# Side-chain replacements in a minibinder against a Rhizobium GTPase

The target was a GTPase from Rhizobium, possibly a single domain of it.

Target sequence: MTASLTRYLKDFSTPPAAPVPVVAFELDNDFHFEPPAPEPSVDLEAERAAAFAEGRAEGEAASDARWEAERERLVAEHEAALIELRHEMERQSAERLVESLERMREEAAVALETAVTAVLAPVMEEAVAQAMVAELAQQVIEALKSEDVAKLTVHGSQNLFEMFTKALGENAPDMRHIETSDLDLSVDINEAVLVTRLSAWAGSLKKVLA

Starting binder: SKLEELEEKVDNIEEMSLKEALELFEEVIREFARGNLEDISPEEMEKFSLMLIRLFREIIRKKLEGEEVQ

Folding the sequences together gives this model.
């Protein structure tokens, strides 16, 4: 009796709370179930009750099976959703890392280019200065061919004057060099003045480099 | 004008080889030197300066990238 109560609680499927009829008093009561002849309805009702109980048990088993399948489906969906979320988070993290590395690479490249440009800017300035002095020298040579030039006076740094003299070469006339601290070289030919604009370009260059 | 031609070439600088960029740089320097002696406007001065700096930076960039590839 103790074992059957324990099994009953474990199954937790409980019969209705209604009192057990006198019929429930004996489990081997089959001979006593010979009801009076007018109770084929008793046999019929017993058969209907058994059929109803069986249908109810099948309905509960089917409901339990659907419940279990639904639970497994929901667990599987939840697990699939977690996996998908993890992959999406990993994808987004990798994308952000790639974007960050690309940005850092671009910033480093710009910084390096800027730093190297600043260090090498004097080389470019020298090349431009030499080209401007060479053009000035060509204009002086042309002026010397077409005009009577009494005196050539050159104002500028020693470096620019040396570039100018070199650019003139064998065509160099008698010249007077007045050394100045100006960034520009100017050449007086009679009353005309030819001037480089290296100082103006230096100002423009600083703006562009900023 | 010549300035406009040079600006168009500089706008395509990233498609140039290192050799082409150096040749354009020399051409821009020569035209700038010529214009500088002929009273170019402050606006033209800035355009030439911008072209020279863009070319110089690109030449440096190509040199740095090209030497790393070798």

Every structure and every effect on binding described here was computed, and none was measured experimentally.

## 1. Candidate I40W/S49E

The binder's Ile40 lay in a loop and its Ser49 in helix 3. Their partners were unknown, because the starting design, the first incumbent, could not be placed reliably on the target. The predicted effect of I40W/S49E was unfavorable for binding.

Adding an indole ring and a negative charge left the placement uncertain, so no contact explained the decline. Both replacements were dropped.

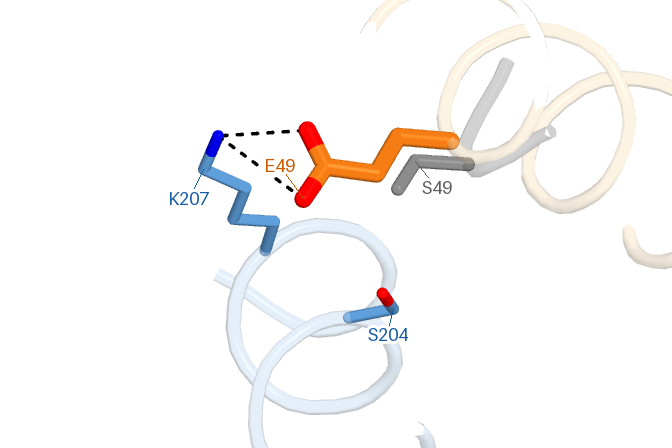
S49E near target Ser204 and Lys207, with the old binder laid onto the new pose; the old side chain is gray, the new one orange and target residues blue. Throughout, dashed lines are the polar contacts of just the one model drawn; the text goes by what most predictions agree on, which may be fewer bonds.

## 2. Candidate A33N/D39W

The binder's Ala33 in helix 2 and Asp39 in the loop likewise had no assignable partners. A33N/D39W was expected to make a looser binder than the incumbent.

Again no dependable pose emerged. Asparagine suits a helix less well than alanine, which may have contributed. The starting design was retained.

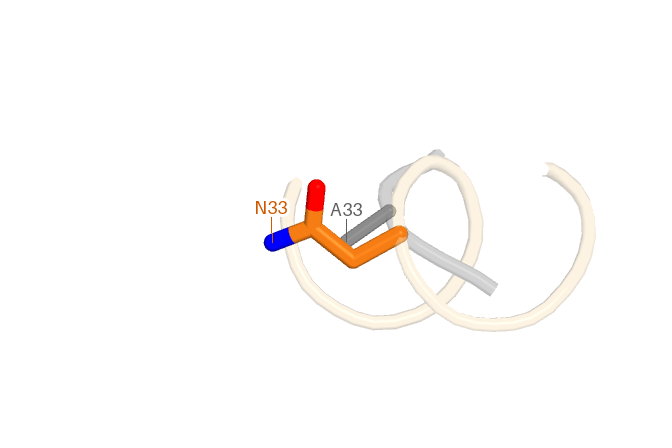
A33N, with the old binder laid onto the new pose and no target residue near enough to draw.

## 3. Candidate S49N

This replacement exchanged the hydroxyl of binder Ser49, still without known contacts, for a larger amide group. The S49N variant was predicted to bind the target worse.

The complex remained too uncertain to suggest a reason, and the replacement was set aside.

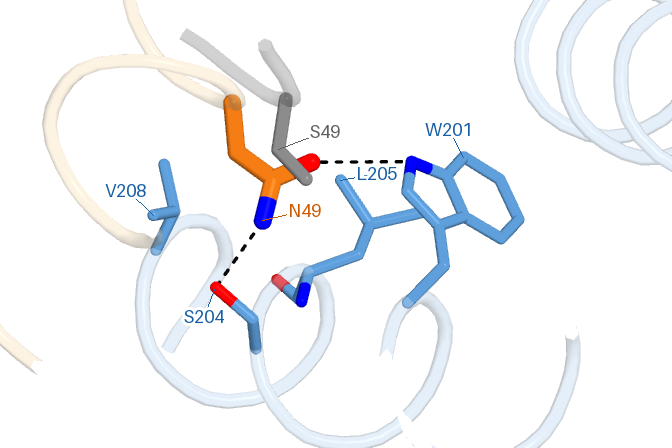
S49N beside target Trp201, Ser204, Leu205 and Val208.

## 4. Candidate N36M/I53V

Neither Asn36 in the binder's helix 2 nor Ile53 in its helix 3 had a defined partner. When N36M/I53V was evaluated, the result was a tighter predicted binder than the incumbent.

The binder now had a credible pose. Met36 rested against target Met132 and Arg197, and Val53 against target Val208 and Leu209. Flexible methionine and compact valine plausibly gave each helix a nonpolar foothold, although their contributions could not be separated. The candidate became the incumbent.

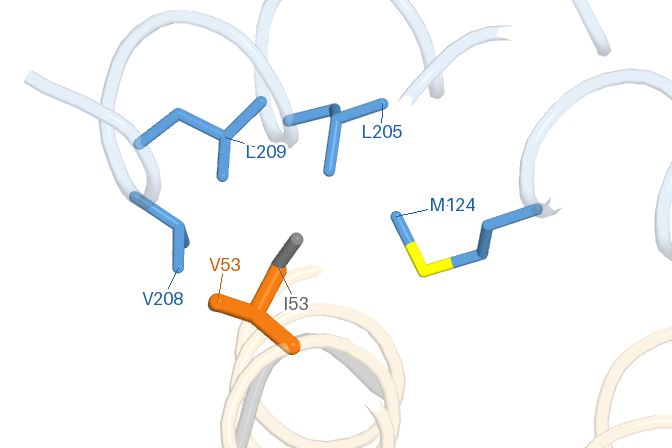
I53V among target Met124, Leu205, Val208 and Leu209.

## 5. Candidate F32I/L37S/E65R

In the binder's helix 2, Phe32 touched target Val128 and Trp201, while Leu37 touched target Glu135, Leu136 and Gln139. Glu65 in helix 3 had no lasting contact. In the calculation, F32I/L37S/E65R seemed to help binding.

Ile32 kept only the contact with target Trp201, Ser37 hydrogen-bonded to target Glu135, and Arg65 stayed unengaged. Elsewhere, binder Leu52 reached target Met124 and binder Phe56 reached target Ala121. Binder Met45 left target Ala200, and binder Ser49 lost its hydrogen bond to target Ser204. Smaller side chains on helix 2 may have let helix 3 settle differently, but no single replacement could be credited. All three were carried forward.

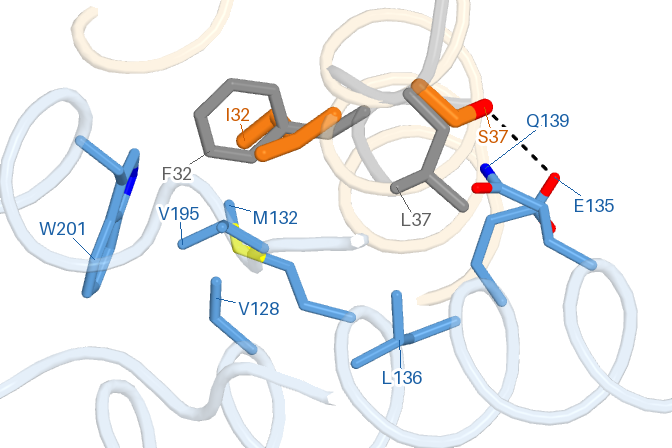
L37S and F32I with target Val128, Glu135, Leu136, Gln139 and Trp201.

## 6. Candidate L50R

Leu50 in the binder's helix 3 lay against target Val208. The computed effect of L50R was favorable for binding.

Arg50 preserved that contact, as arginine can through the hydrocarbon part of its side chain. Binder Ser37 gained a hydrogen bond to target Gln139, while the salt bridge from binder Glu46 to target Lys207 disappeared. A nonpolar stem with a water-facing charge may have suited this position, though the contacts did not clearly explain the gain. Arg50 was kept.

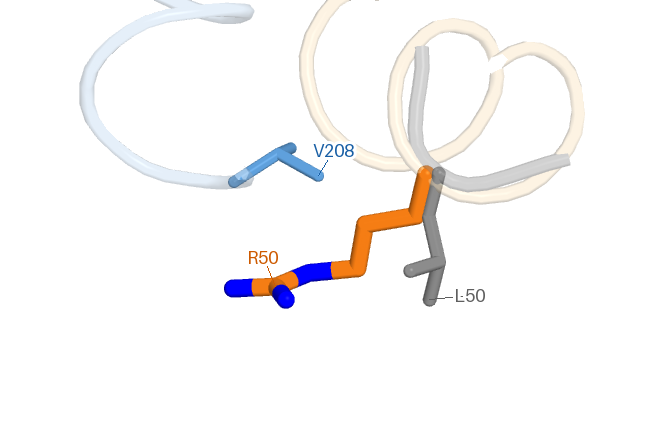
L50R next to target Val208.

## 7. Candidate F25Y/A33R/S37T

Along the binder's helix 2, Phe25 met target Met124, Ala33 sat against target Ala131 and Met132, and Ser37 hydrogen-bonded to target Glu135 and Gln139. F25Y/A33R/S37T was expected to make a far looser binder than the incumbent.

The binder could no longer be positioned with confidence. A long, charged arginine in the space occupied by alanine was a plausible cause, but tyrosine's hydroxyl or threonine's branch could also have interfered. None was retained.

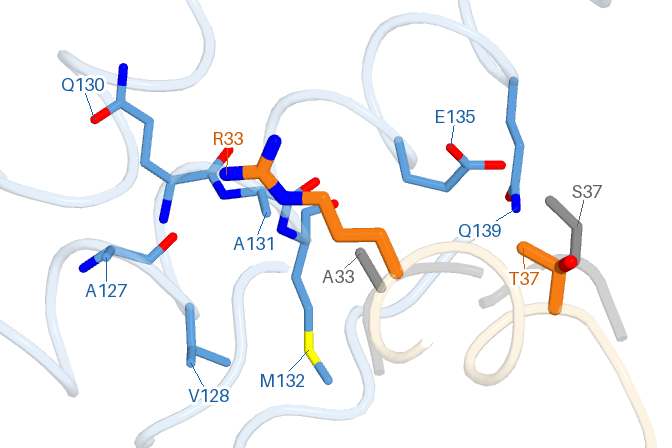
A33R and S37T, laid onto the earlier design's pose, near target Ala131, Met132, Glu135 and Gln139.

## 8. Candidate V53I/F56W/I60L

In the binder's helix 3, Val53 contacted target Met124, Val208 and Leu209. Phe56 covered target Thr117, Leu120, Ala121 and Met124, and Ile60 met target Val116, Thr117 and Leu120. The V53I/F56W/I60L variant was predicted to bind much worse.

No trustworthy pose remained. All three side chains stayed hydrophobic, but two grew and one changed its branching, which suggested that this surface demanded a particular shape as well as nonpolar character. The incumbent stood.

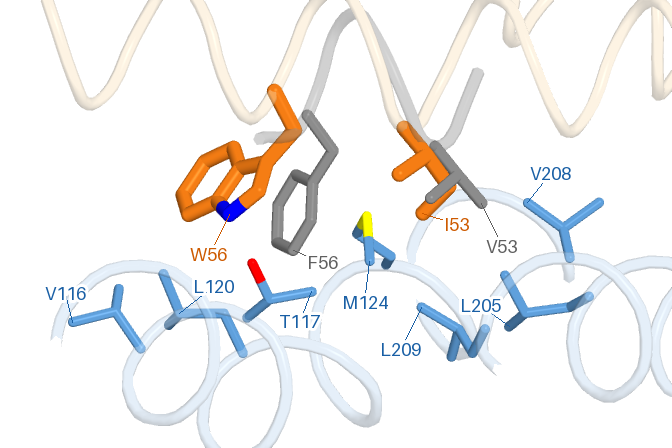
V53I and F56W with target Thr117, Leu120, Met124, Val208 and Leu209.

## 9. Candidate K47A/S49N

Lys47 in the binder's helix 3 had no persistent partner, whereas nearby Ser49 hydrogen-bonded to target Trp201 and touched target Ser204. On evaluation, K47A/S49N was modelled as about as tight a binder as the incumbent.

Ala47 also remained unengaged. Asn49 hydrogen-bonded to both target Trp201 and Ser204 and reached target Leu205 and Val208. Target Arg197 gained a salt bridge with binder Asp39 but lost its hydrogen bond to the backbone of binder Gly35, and binder Met36 withdrew from target Glu135 and Leu136. Gains and losses may have cancelled, and the candidate was not adopted.

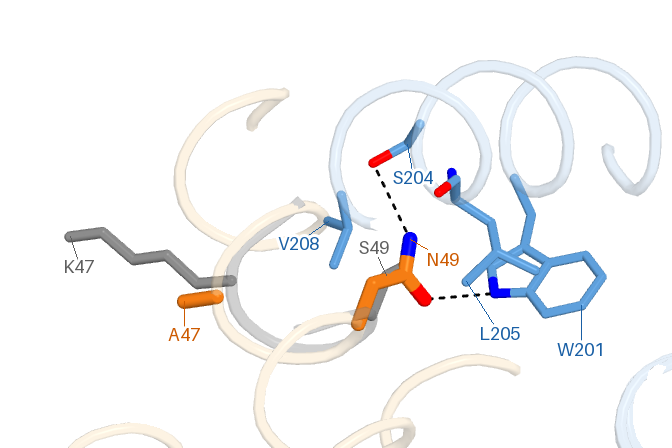
S49N and K47A with target Trp201, Ser204, Leu205 and Val208.

## 10. Candidate M45I/S49N

Met45 in the binder's helix 3 leaned on target Trp201, the same residue to which binder Ser49 was hydrogen-bonded. M45I/S49N seemed to help predicted binding.

Ile45 only grazed target Arg197, Trp201 and Ser204. Asn49 hydrogen-bonded to target Trp201 and Ser204 and lay against Trp201 and Leu205. Binder Met36 exchanged target Glu135 and Leu136 for Trp201, and the backbone bond from binder Gly35 to target Arg197 was lost.

An amide can both donate and accept hydrogen bonds, yet S49N had been unfavorable alone in the starting design and neutral alongside K47A. The gain therefore probably depended on Ile45 or on the pairing. Both replacements entered the incumbent.

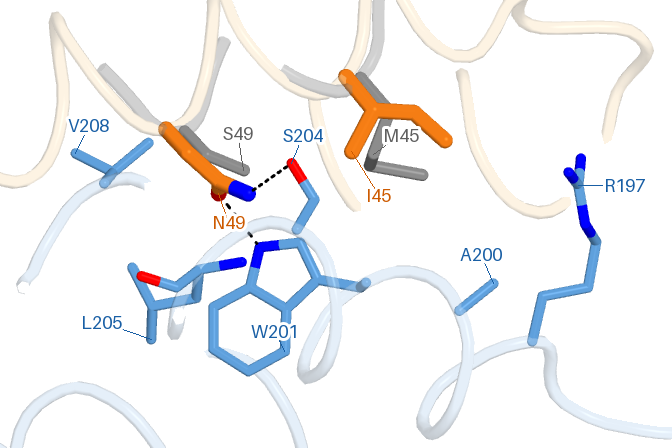
S49N and M45I beside target Arg197, Trp201, Ser204 and Leu205.

## 11. Candidate I32V/N49H/L52Y

Binder Ile32 touched target Trp201, binder Asn49 hydrogen-bonded to target Trp201 and Ser204, and binder Leu52 met target Met124. The modelled effect of I32V/N49H/L52Y was strongly unfavorable for binding.

The placement became unreliable, leaving no new contacts to interpret. The rings introduced into helix 3 may have crowded the interface, or the shorter valine in helix 2 may have left a gap. The candidate was discarded.

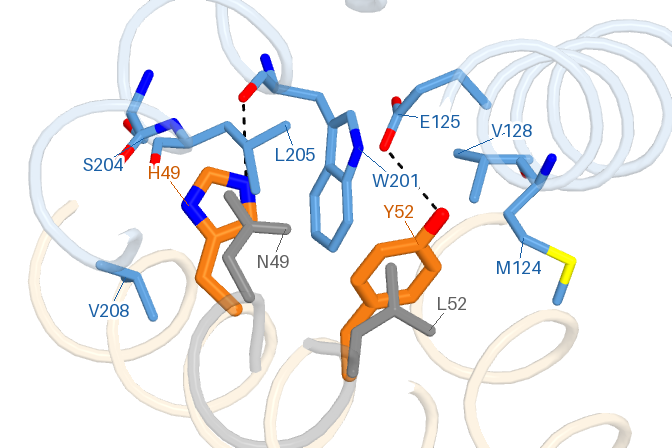
N49H and L52Y near target Met124, Val128, Trp201 and Ser204.

## 12. Candidate M36N/V53I

These replacements restored two starting residues. Binder Met36 had rested on target Met132, Arg197 and Trp201, and binder Val53 on target Val208 and Leu209. By prediction, M36N/V53I made the binder far looser than the incumbent.

Asn36 touched target Thr196 and hydrogen-bonded to the backbone of target Arg197, giving up methionine's packing. Ile53 kept valine's partners and added target Met124 and Leu205. Binder Asn49 gained a hydrogen bond to the backbone of target Trp201, while binder Ile29 lost target Ala127.

The added contacts apparently did not compensate. Lost nonpolar burial at position 36 was a reasonable explanation, but crowding at position 53 could not be excluded. Met36 and Val53 stayed.

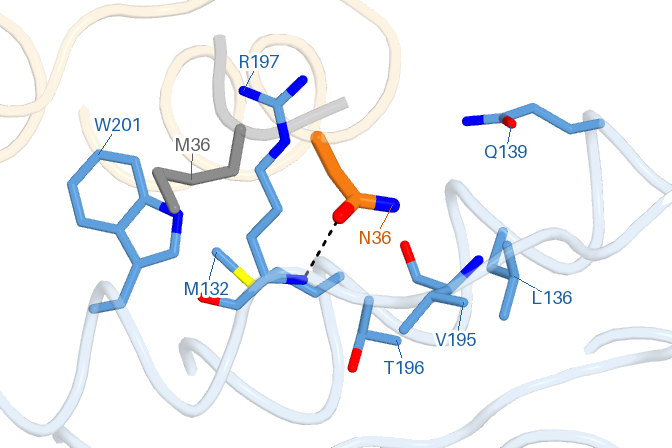
M36N among target Met132, Thr196, Arg197 and Trp201.

## 13. Candidate S37L/I40Y/I60L

Binder Ser37 by now only brushed target Glu135 and Gln139, and Ile40 in the binder's loop made marginal contact with target Arg197. Binder Ile60 still sat against target Val116, Thr117 and Leu120. The S37L/I40Y/I60L variant was computed to bind far worse.

Its pose was too doubtful to reveal a cause. I60L had also appeared in candidate 8, hinting that isoleucine's shape mattered, but it was never tested alone. The incumbent was unchanged.

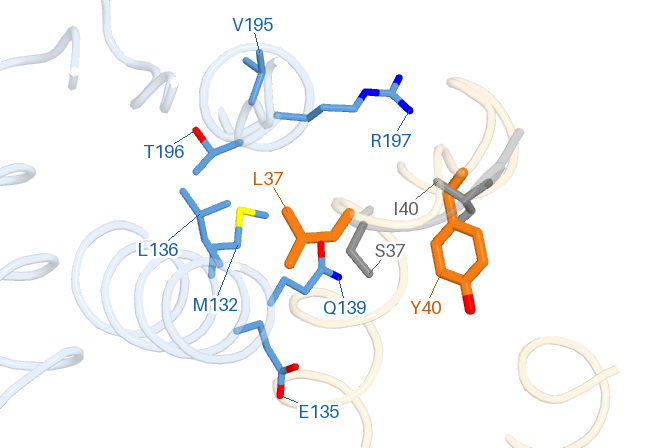
S37L and I40Y with target Glu135, Leu136, Gln139 and Arg197.

## 14. Candidate I45A

Ile45 in the binder's helix 3 lay lightly against target Arg197, Trp201 and Ser204. Evaluated alone, I45A gave a much looser predicted binder than the incumbent.

Ala45 retained only a faint contact with target Ser204, although binder Asp39 gained a salt bridge with target Arg197. These modest changes hardly explained so large a loss. The bulk of isoleucine may have supported neighboring side chains or shielded the interface from water. Ile45 was retained.

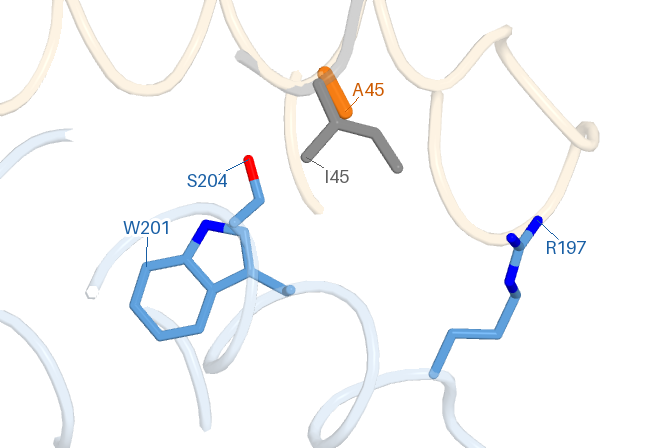
I45A beside target Arg197, Trp201 and Ser204.

## 15. Candidate M51L

Met51 in the binder's helix 3 made no consistent contact with the target. M51L seemed not to matter for predicted binding.

Leu51 was equally uninvolved, so a conservative exchange away from the interface presumably changed little. The incumbent kept Met51.

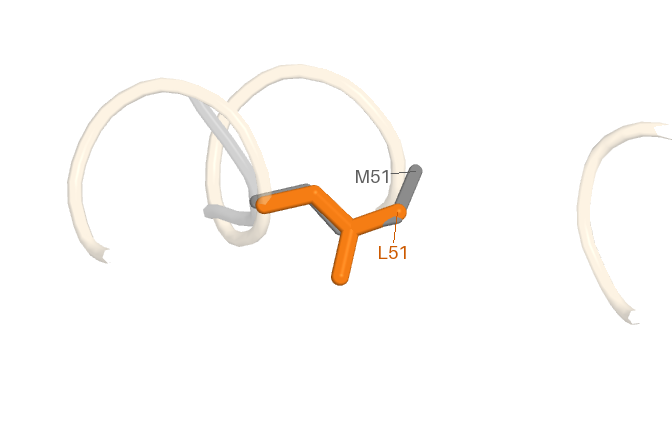
M51L, with no target residue close enough to draw.

## The final design and the target's preferences

The best design was candidate 10, which carried F32I/N36M/L37S/M45I/S49N/L50R/I53V/E65R. It was predicted to bind far better than the start, with a confidently modelled interface.

Final binder: SKLEELEEKVDNIEEMSLKEALELFEEVIREIARGMSEDISPEEIEKFNRMLVRLFREIIRKKLRGEEVQ

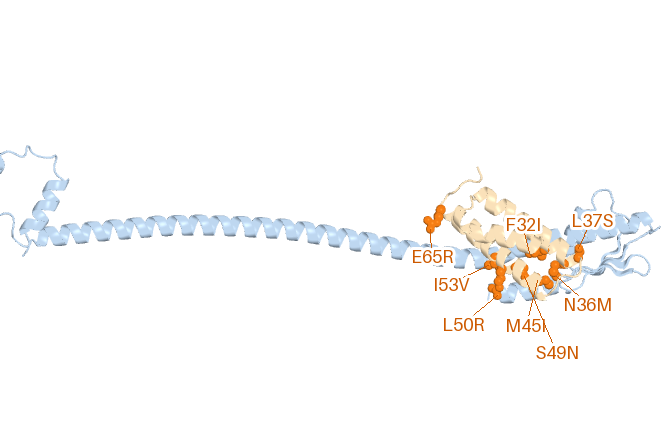
The whole final complex, with the target pale blue, the binder pale orange and side chains that differ from the start as orange spheres.

The predictions favored a largely nonpolar face built from two binder helices. On helix 2, this meant aromatic Phe25 against target Met124, branched Ile29 against target Ala127 and Val128, and Ile32 against target Trp201. Small Ala33 fitted beside target Ala131 and Met132, while flexible Met36 spanned target Met132, Arg197 and Trp201.

On helix 3, the favored pattern set Leu52, Phe56, Ile60 and Leu64 along the target helix from Leu112 to Met124, with compact Val53 on target Val208 and Leu209. Position 45 needed more bulk than alanine, and in the company of Ile45, Asn49 supplied hydrogen bonds to target Trp201 and Ser204. Long arginines completed the surface: Arg50 lay on target Val208, Arg57 touched target Thr117, and Arg61 formed a salt bridge with target Glu113.

The predictions argued most directly against trimming binder Ile45 and against reverting Met36 and Val53 together. Larger side chains at binder positions 33, 52 and 56, histidine at 49 and leucine at 60 also warranted caution, although each was tested only alongside other replacements.